# Shaping a minibinder against a DUF2268 protein

Our target is a DUF2268 domain-containing protein from a Candidatus Saccharibacteria bacterium.

Here is the target: MMKVHLAEADWGSANAAFREQYVGLLTNAYEDVTELLPFGSSQVNFFVQPRAYNLIDETHDNGHTHNSEFIEIAFDPEYFVGQPEAVLKSHIQGTVFHEMNHAARYNLGIWHESFLDSCLLEGLATVFEREYAETTPLWGAYPSNCDEWLQEVQRLGEGIDTGQYMFAHEDGRKWIGYKIGTYLVDQALQRSGKTIVELTQLTCSDIMNLAGVKE

And here is our starting binder: MEYKITDDSVLLLEFGNVRLYAAKKDGKNIIVAVVRENGEYSTYILQIDDDKPPSIRSIDVKVKN

The predicted pose of the binder on its target:
Amino acid sequence: MMKVHLAEADWGSANAAFREQYVGLLTNAYEDVTELLPFGSSQVNFFVQPRAYNLIDETHDNGHTHNSEFIEIAFDPEYFVGQPEAVLKSHIQGTVFHEMNHAARYNLGIWHESFLDSCLLEGLATVFEREYAETTPLWGAYPSNCDEWLQEVQRLGEGIDTGQYMFAHEDGRKWIGYKIGTYLVDQALQRSGKTIVELTQLTCSDIMNLAGVKE
Amino acid sequence: MEYKITDDSVLLLEFGNVRLYAAKKDGKNIIVAVVRENGEYSTYILQIDDDKPPSIRSIDVKVKN
């Protein structure tokens, strides 16, 4: 079962007809993920709001999974209302596939304690949306020397600045944690022959072992 | 600082381990989610709206069998 909760806010250019179109596309993406990830929650609540701030610069939207049943989505109506439906669908699918991958892991009760665990959480969601929503997420575009970024994070340990390493580092790098996670998940896929759906069901420790990473 | 629910907060919606409240912070209207996991509470500010008390419109979507 799925519920969509719309903030009663200033939706700007996103009139009632647009909001109905949005909910329809969101519903289709939800249904697709429930087939791909049948181990996810049977009840998901989406809270959807218009917002001009705290959005991903390149996509003009953002998502956040609070738990196995609660996903928050925000988007800039002024960007999306003028876009072709295919663009709208692509953004919605990317966000829904990414966030529902998180929700599915939470529903399995999988523990994410360390910073690297958070990287794997994001990497699994990033690879899942890339492969099944056919997106090209910027936060998954890791460099050829990403193993050096992994070593850097491992050396910092518990003292790591999570905000800088997950989002925007003062040295100009963006999405370091997401990119490390995507890199590790790709290594685990290549080394194990497993699918991203199978990896999504594994503990962080198991994924790290499949990726060939020494602790 | 984590937001704490006060007597002024109004429950808008509840599902599972989640409660959404209309509340005020620093004179502004907000929507706050209170999420309970394993006996612990976490709070999140979802929306800030200066002009009016927030409300939510819910749409039930039945998944085809």
């Amino acid at each position: 079962m799925m519920k969509v909760h719309l903030a009663e806010a200033d939706w700007g250019s996103a009139n009632a007809a647009f909001r109905e179109q949005y909910v329809g596309l969101l519903t289709n993406a939800y249904e697709d993920v429930t087939e791909l990830l049948p181990f996810g929650s049977s009840q998901v609540n989406f809270f959807v709001q218009p917002r001009a701030y705290n959005l991903i610069d390149e996509t003009h939207d953002n998502g956040h999974t609070h738990n196995s049943e609660f996903i928050e989505i925000a988007f800039d109506p002024e960007y999306f209302v003028g876009q072709p439906e295919a663009v709208l669908k692509s953004h919605i699918q990317g966000t829904v596939f990414h966030e529902m991958n998180h929700a599915a892991r939470y529903n399995l009760g999988i523990w994410h304690e360390s910073f690297l665990d958070s990287c794997l959480l994001e990497g699994l969601a990033t690879v899942f949306e890339r492969e099944y929503a056919e997106t090209t997420p910027l936060w998954g575009a890791y460099p050829s020397n990403c193993d050096e970024w992994l070593q850097e994070v491992q050396r910092l340990g518990e003292g790591i600045d999570t905000g800088q390493y997950m989002f925007a580092h003062e040295d100009g790098r963006k999405w370091i944690g997401y990119k490390i996670g995507t890199y590790l998940v790709d290594q685990a896929l290549q080394r194990s022959g497993k699918t991203i759906v199978e990896l999504t069901q594994l503990t962080c420790s198991d994924i790290m072992n499949l990726a060939g990473v020494k602790e | 600082m984590e937001y704490k629910i006060t007597d002024d907060s109004v429950l808008l919606l509840e599902f599972g381990n989640v409660r959404l409240y209309a509340a005020k912070k620093d004179g502004k209207n907000i929507i706050v989610a209170v999420v309970r996991e394993n006996g612990e509470y976490s709070t999140y500010i979802l929306q800030i709206d200066d002009d009016k008390p927030p409300s939510i419109r819910s749409i039930d979507v039945k998944v085809k069998n």

Nothing here is measured in the lab; every structure and binding effect is a computational prediction.

## Trial 1

We begin with Y44→L/L46→A/S58→G. Binder Y44 rests on target H66, L46 lies against target F47 and hydrogen-bonds through its backbone to target Q49, and S58 hydrogen-bonds to target H5.

Given these mutations, the model expects greatly diminished binding, so the starting design remains the current lead. The variant cannot be reliably placed on the target. Trimming several interface side chains at once may remove too much support.

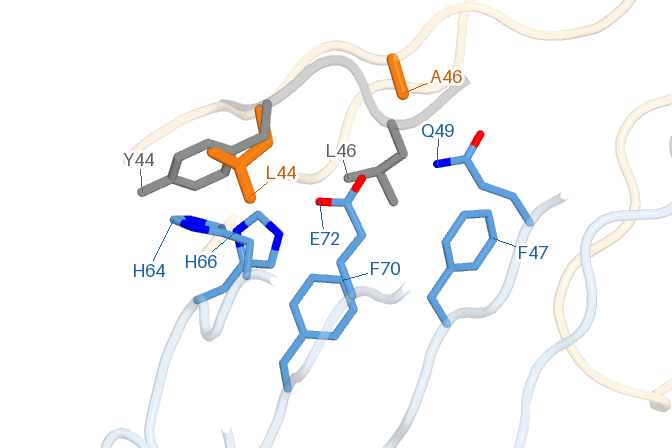
L46→A/Y44→L overlaid on the earlier pose near target F47, Q49, H66 and F70, with old side chains gray, new ones orange and target residues blue. In every panel, a dashed line is a polar contact in that particular model; the description keeps to bonds found in a majority of the models.

## Trial 2

Next comes V35→L/Y44→V/Q47→M/K62→I. Binder V35 touches target F70, Y44 touches target H66, Q47 only grazes the target around A7 and Q49, and K62 has no lasting contact.

The binder is now predicted to bind more readily, and this becomes the current lead. L35 spans target H66 and F70, V44 keeps its contact, and M47 settles against target A7 and Q49, while I62 stays unengaged. Fuller hydrophobic packing probably helps, though we cannot credit any single mutation.

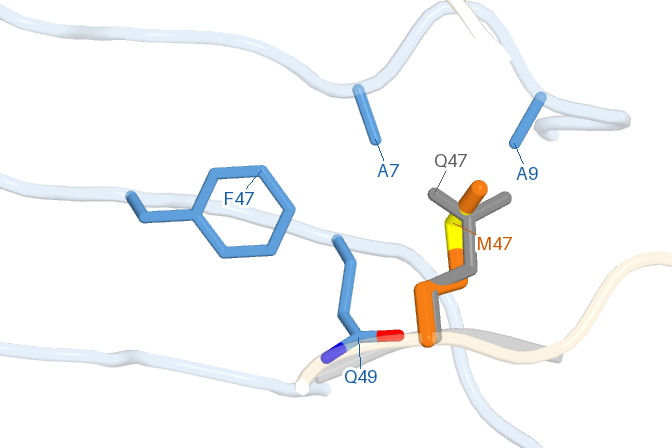
Q47→M beside target A7, A9, F47 and Q49.

## Trial 3

Now take A33→L/S55→Y. Binder A33 sits against target F70, and loop residue S55 pairs backbones with target E8.

This yields a binder expected to grip far less firmly than the current lead, so we drop it. Y55 keeps the pairing and L33 touches target H66 and F70, but binder V44 loses target H66. The larger leucine may crowd an already filled patch.

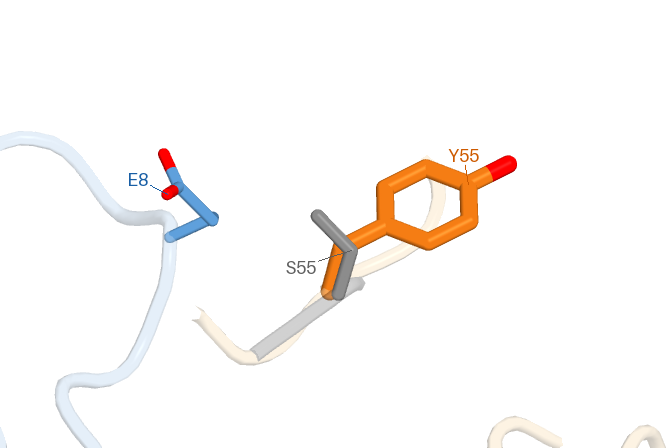
S55→Y beside target E8.

## Trial 4

What about L13→S/D60→T? Binder L13, on the first strand, contacts target H5, and D60, on the fifth, contacts target K3.

The computed call is favorable, and we carry both forward. S13 only brushes the target, while T60 touches target M1 and K3. Binder F15 leaves target F70 and gains M1, M2 and K3, so perhaps the smaller serine lets the first strand settle against the target's N-terminus.

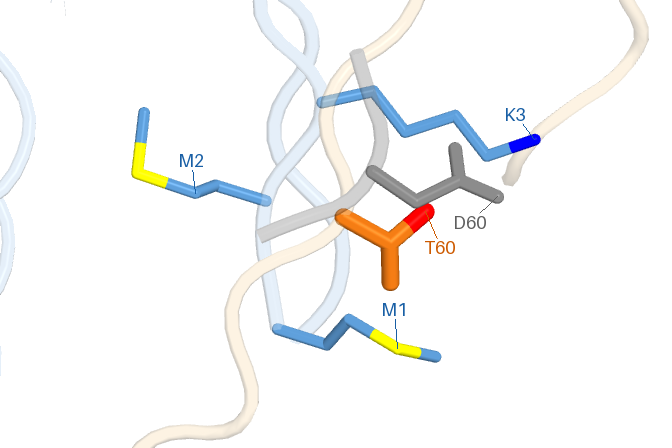
D60→T beside target M1, M2 and K3.

## Trial 5

We move to N29→Y/V61→I/V63→E. Binder N29 has no stable contact. V61 pairs backbones with target M2 and touches target M2 and T27, and V63 leans on target Y30 and E31.

Given this set, the model expects improved binding, so the current lead takes all three. I61 keeps valine's contacts and Y29 stays unengaged. E63 lies against target M1 and Y30 and hydrogen-bonds to the M1 backbone. Securing this end may outweigh the contacts lost elsewhere with target F47, Q49 and F70.

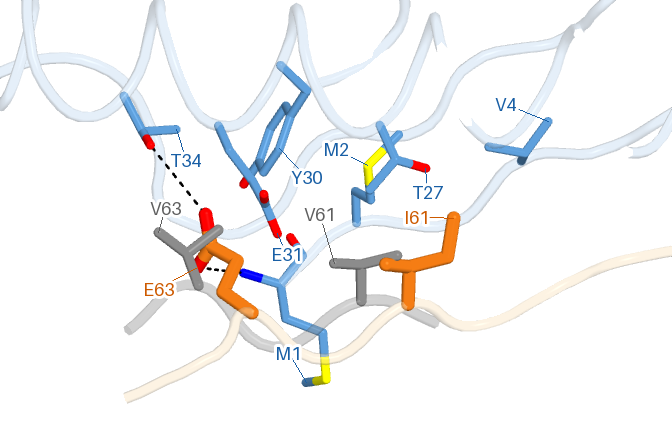
V63→E/V61→I near target M1, M2, T27 and Y30.

## Trial 6

Consider L35→P/I61→L. Binder L35, in the third strand, covers target H66 and F70, while I61 meets target M2 and T27.

The binder is now predicted to bind much less readily, and we keep neither. No trustworthy bound structure emerges. Proline is the natural suspect, since it lacks the backbone NH used in strand pairing.

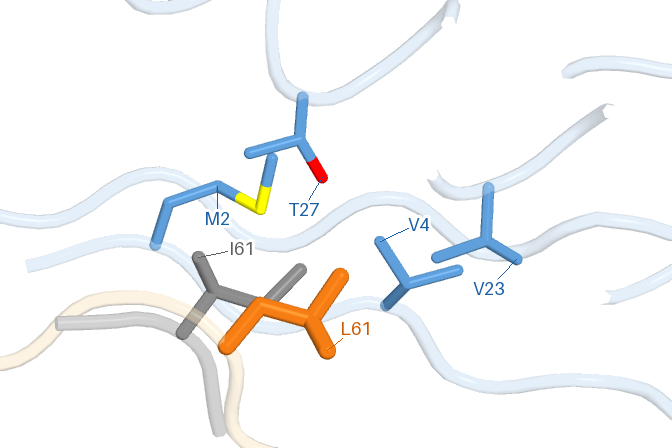
I61→L with target M2, V4, V23 and T27.

## Trial 7

Here we have S13→Y/R57→S. Binder S13 skims target K3 and H5, and loop residue R57 pairs backbones with target L6.

The pair yields a far looser modelled grip, and the current lead stands. S57 preserves the pairing, and Y13 presses on target K3 and H5 and hydrogen-bonds to target N45. But binder F15 loses its own bond to that asparagine, along with target M2 and V44. Tyrosine may be displacing a more useful neighbor.

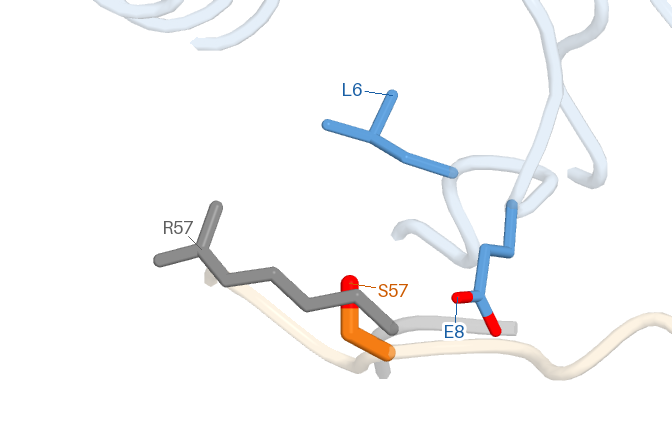
R57→S beside target L6 and E8.

## Trial 8

Next is F15→I/V18→S. Binder F15 stretches across target M1 to K3 and Q43 to N45, and V18 touches target N45, E69 and F70.

The predicted effect on binding is strongly unfavorable, so both are discarded. I15 retains only target N45, S18 hardly reaches the target, and binder N17 loses its hold on target N67, S68 and E69. Smaller side chains probably leave this hairpin poorly anchored.

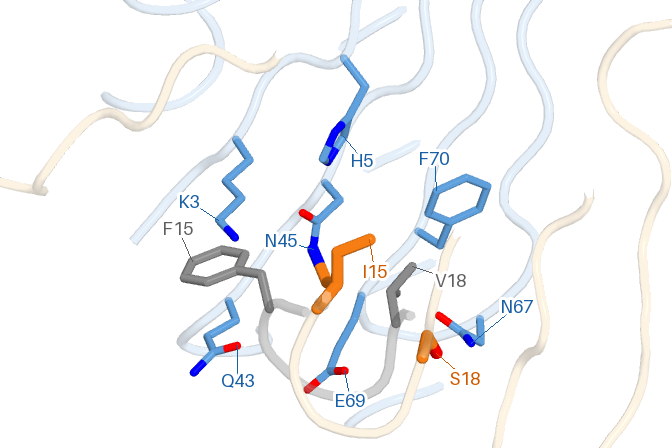
F15→I/V18→S near target K3, N45, N67, E69 and F70.

## Trial 9

Let's look at R57→V/E63→Y. Binder R57 pairs with target L6, while E63 bonds to target M1 and touches target Y30.

Given these changes, the model expects diminished binding, and we stay with the current lead. V57 still pairs, but Y63 contacts only target E31, and binder T60 also loses target M1. A looser hold on that terminus could be the cost.

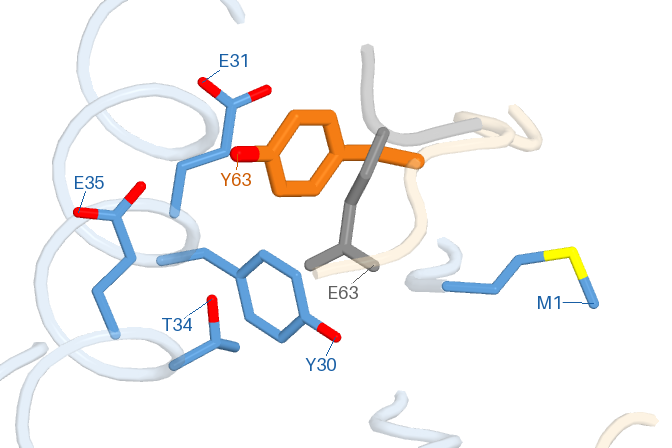
E63→Y near target M1, Y30 and E31.

## Trial 10

Now comes A33→V/R57→A, where binder A33 touches target F70 and R57 pairs with target L6.

The binder is predicted to bind less readily, so neither goes forward. Both positions keep their contacts. Elsewhere, binder N17 loses hydrogen bonds while binder S13 and S55 gain them, so the contacts offer no clear explanation.

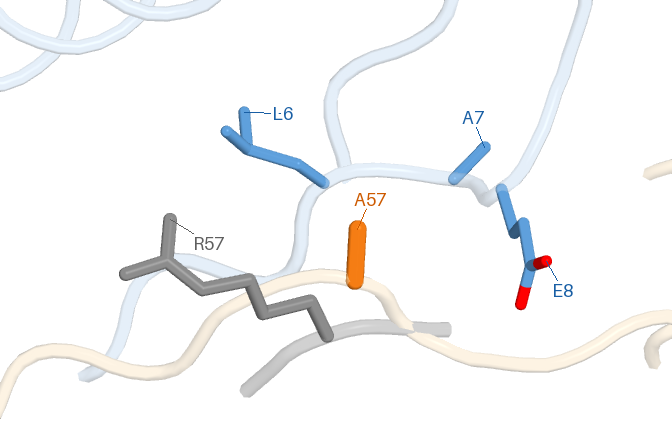
R57→A beside target L6, A7 and E8.

## Trial 11

This trial combines F15→N/V44→R/R57→M/E63→H. Binder F15 covers the target's M1 to K3 and Q43 to N45. V44 meets target H66, R57 target L6, and E63 target M1 and Y30.

Together they yield a binder expected to grip less firmly, and we set it aside. R44 and M57 keep their partners, while H63 moves to target E31. N15 adds a hydrogen bond to target N45 but covers less surface, which may be a poor exchange for the aromatic ring.

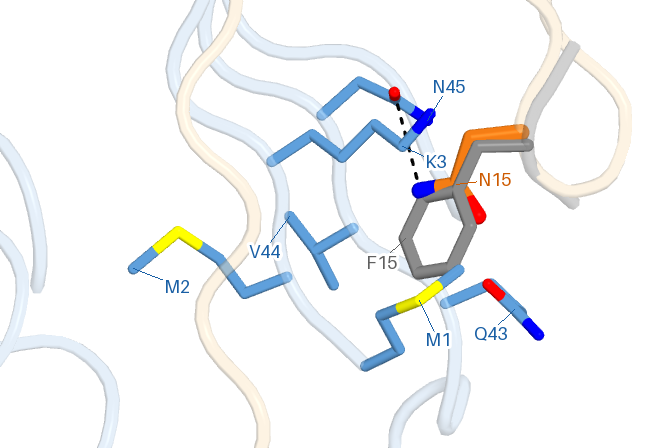
F15→N with target M1 to K3 and Q43 to N45.

## Trial 12

On the fifth strand, we try I61→L/E63→L. Binder I61 contacts target M2 and T27, and E63 contacts target M1 and Y30.

The computed call is roughly neutral, and the current lead stays. L61 reproduces isoleucine's contacts, which supports our suspicion of proline in trial 6. L63 gives up the bond to target M1 and rests on target Y30 and E31, so that bond seems dispensable.

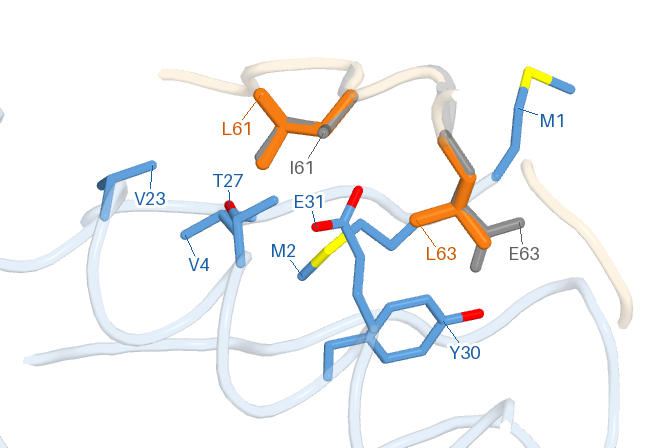
I61→L/E63→L near target M1, M2, T27, Y30 and E31.

## Trial 13

Take L35→M/S58→A. Binder L35 lies on target H66 and F70, and S58 hydrogen-bonds to target H5.

Given this pair, the model expects weaker binding, and we leave it behind. M35 adds target N67, but A58 has no hydroxyl to make serine's bond, and binder T60 comes away from target M1 and K3. Loosening this stretch may explain the result.

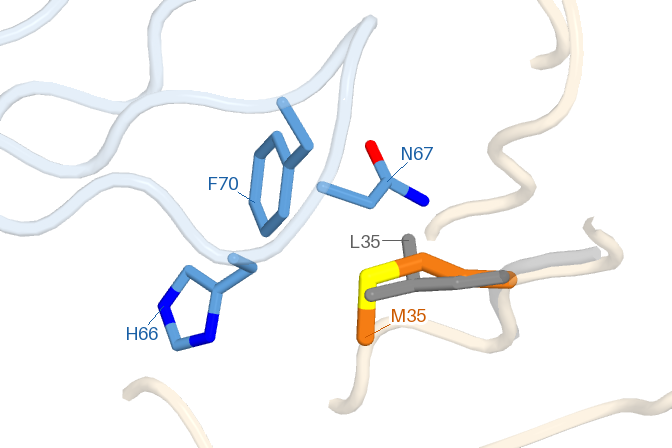
L35→M beside target H66, N67 and F70.

## Trial 14

We turn to R36→L/S58→N. Binder R36 has no persistent contact, and S58 bonds to target H5.

The binder now binds less readily in the prediction, so neither is kept. L36 stays unengaged, and N58 pairs backbones with target E8, while binder I59 loses its pairing with target V4. The strand may be slipping out of alignment.

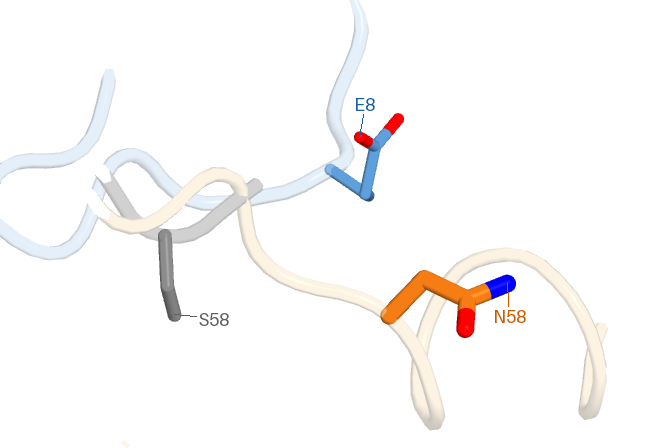
S58→N near target E8, with the old binder overlaid on the new pose.

## Trial 15

How about R57→E/K64→V? Binder R57 pairs with target L6, and K64 just grazes target E31.

This yields a binder predicted to grip less firmly than the current lead, which we retain. E57 loses the pairing, binder S55 loses its backbone bond to target E8, and V64 now meets target M2 and T27. The strand seems to slide without making up for what it loses.

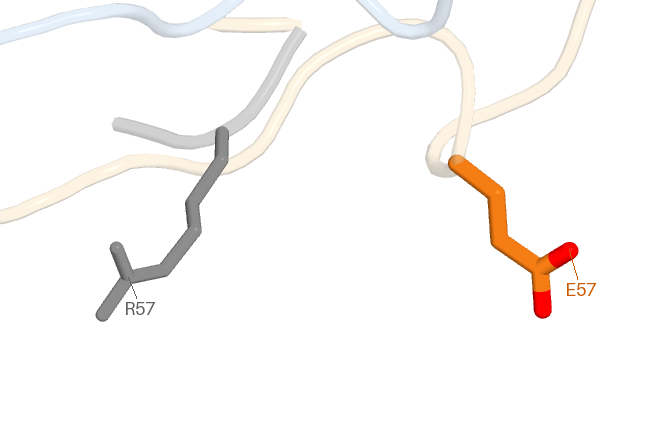
R57→E, with the old binder overlaid on the new pose and no target residue near enough to draw.

## Trial 16

Now consider P54→F/S58→D, both in the binder's loop. P54 has no steady partner, and S58 bonds to target H5.

The predicted effect is favorable, and both join the current lead. The pose shifts: D58 takes over from binder S55 in pairing with target E8, binder S13 bonds to target H5, and binder E14 bonds through its backbone to target K3. F54 stays unengaged. Asparagine at 58 makes the same backbone bond in a losing design, so the gain probably reflects the wider rearrangement, which either mutation could promote.

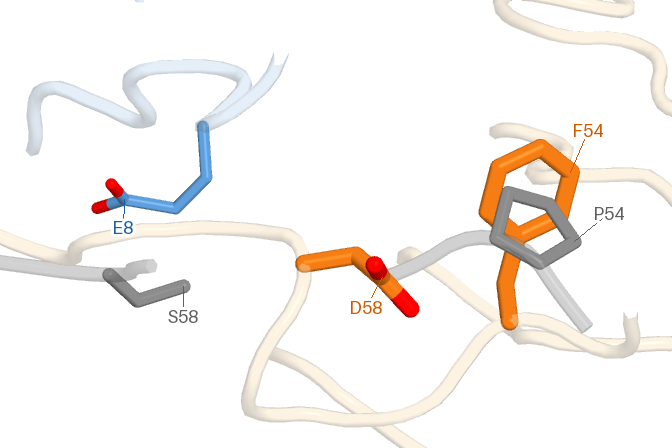
S58→D/P54→F with target E8, the old binder overlaid on the new pose.

## What this target wants

Our best design carries the mutations of trials 2, 4, 5 and 16. Its interface is confidently modelled, and it is predicted to bind far better than the start.

Here is its sequence: MEYKITDDSVLLSEFGNVRLYAAKKDGKYIIVAVLRENGEYSTVILMIDDDKPFSIRDITIIEKN

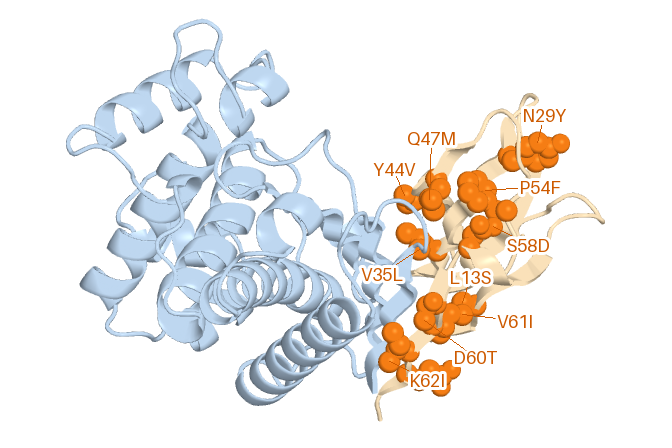
The final complex, with the target pale blue, the binder pale orange and side chains that differ from the start as orange spheres.

So what do the predictions favor? First, backbone pairing along the target's N-terminal strand. Binder D58, T60, I62 and K64 pair with target E8, L6, V4 and M2, a register shifted by three residues from the start. Hydrophobic I62, once idle, now touches target L6 and V23, and acidic E63 forms a salt bridge with target K3. Lessons from the earlier register may therefore not transfer.

Second, they favor an aromatic ring at binder 15, bridging the target's M1 to K3 and Q43 to N45 strands, with a small polar residue at 13 and valine at 18.

Third, they favor fitted hydrophobic cover over target F47, H66 and F70. In the binder, that means alanine at 33, leucine at 35 and 46, valine at 44 and methionine at 47.

Finally, they argue against proline in the binder's third strand, bulk at 13 or 33, and shrinking 15, 18 or 46. Every design replacing binder R57 also fares worse, though the contacts do not clearly say why. Since all these mutations come in groups, treat each single-position preference as an inference.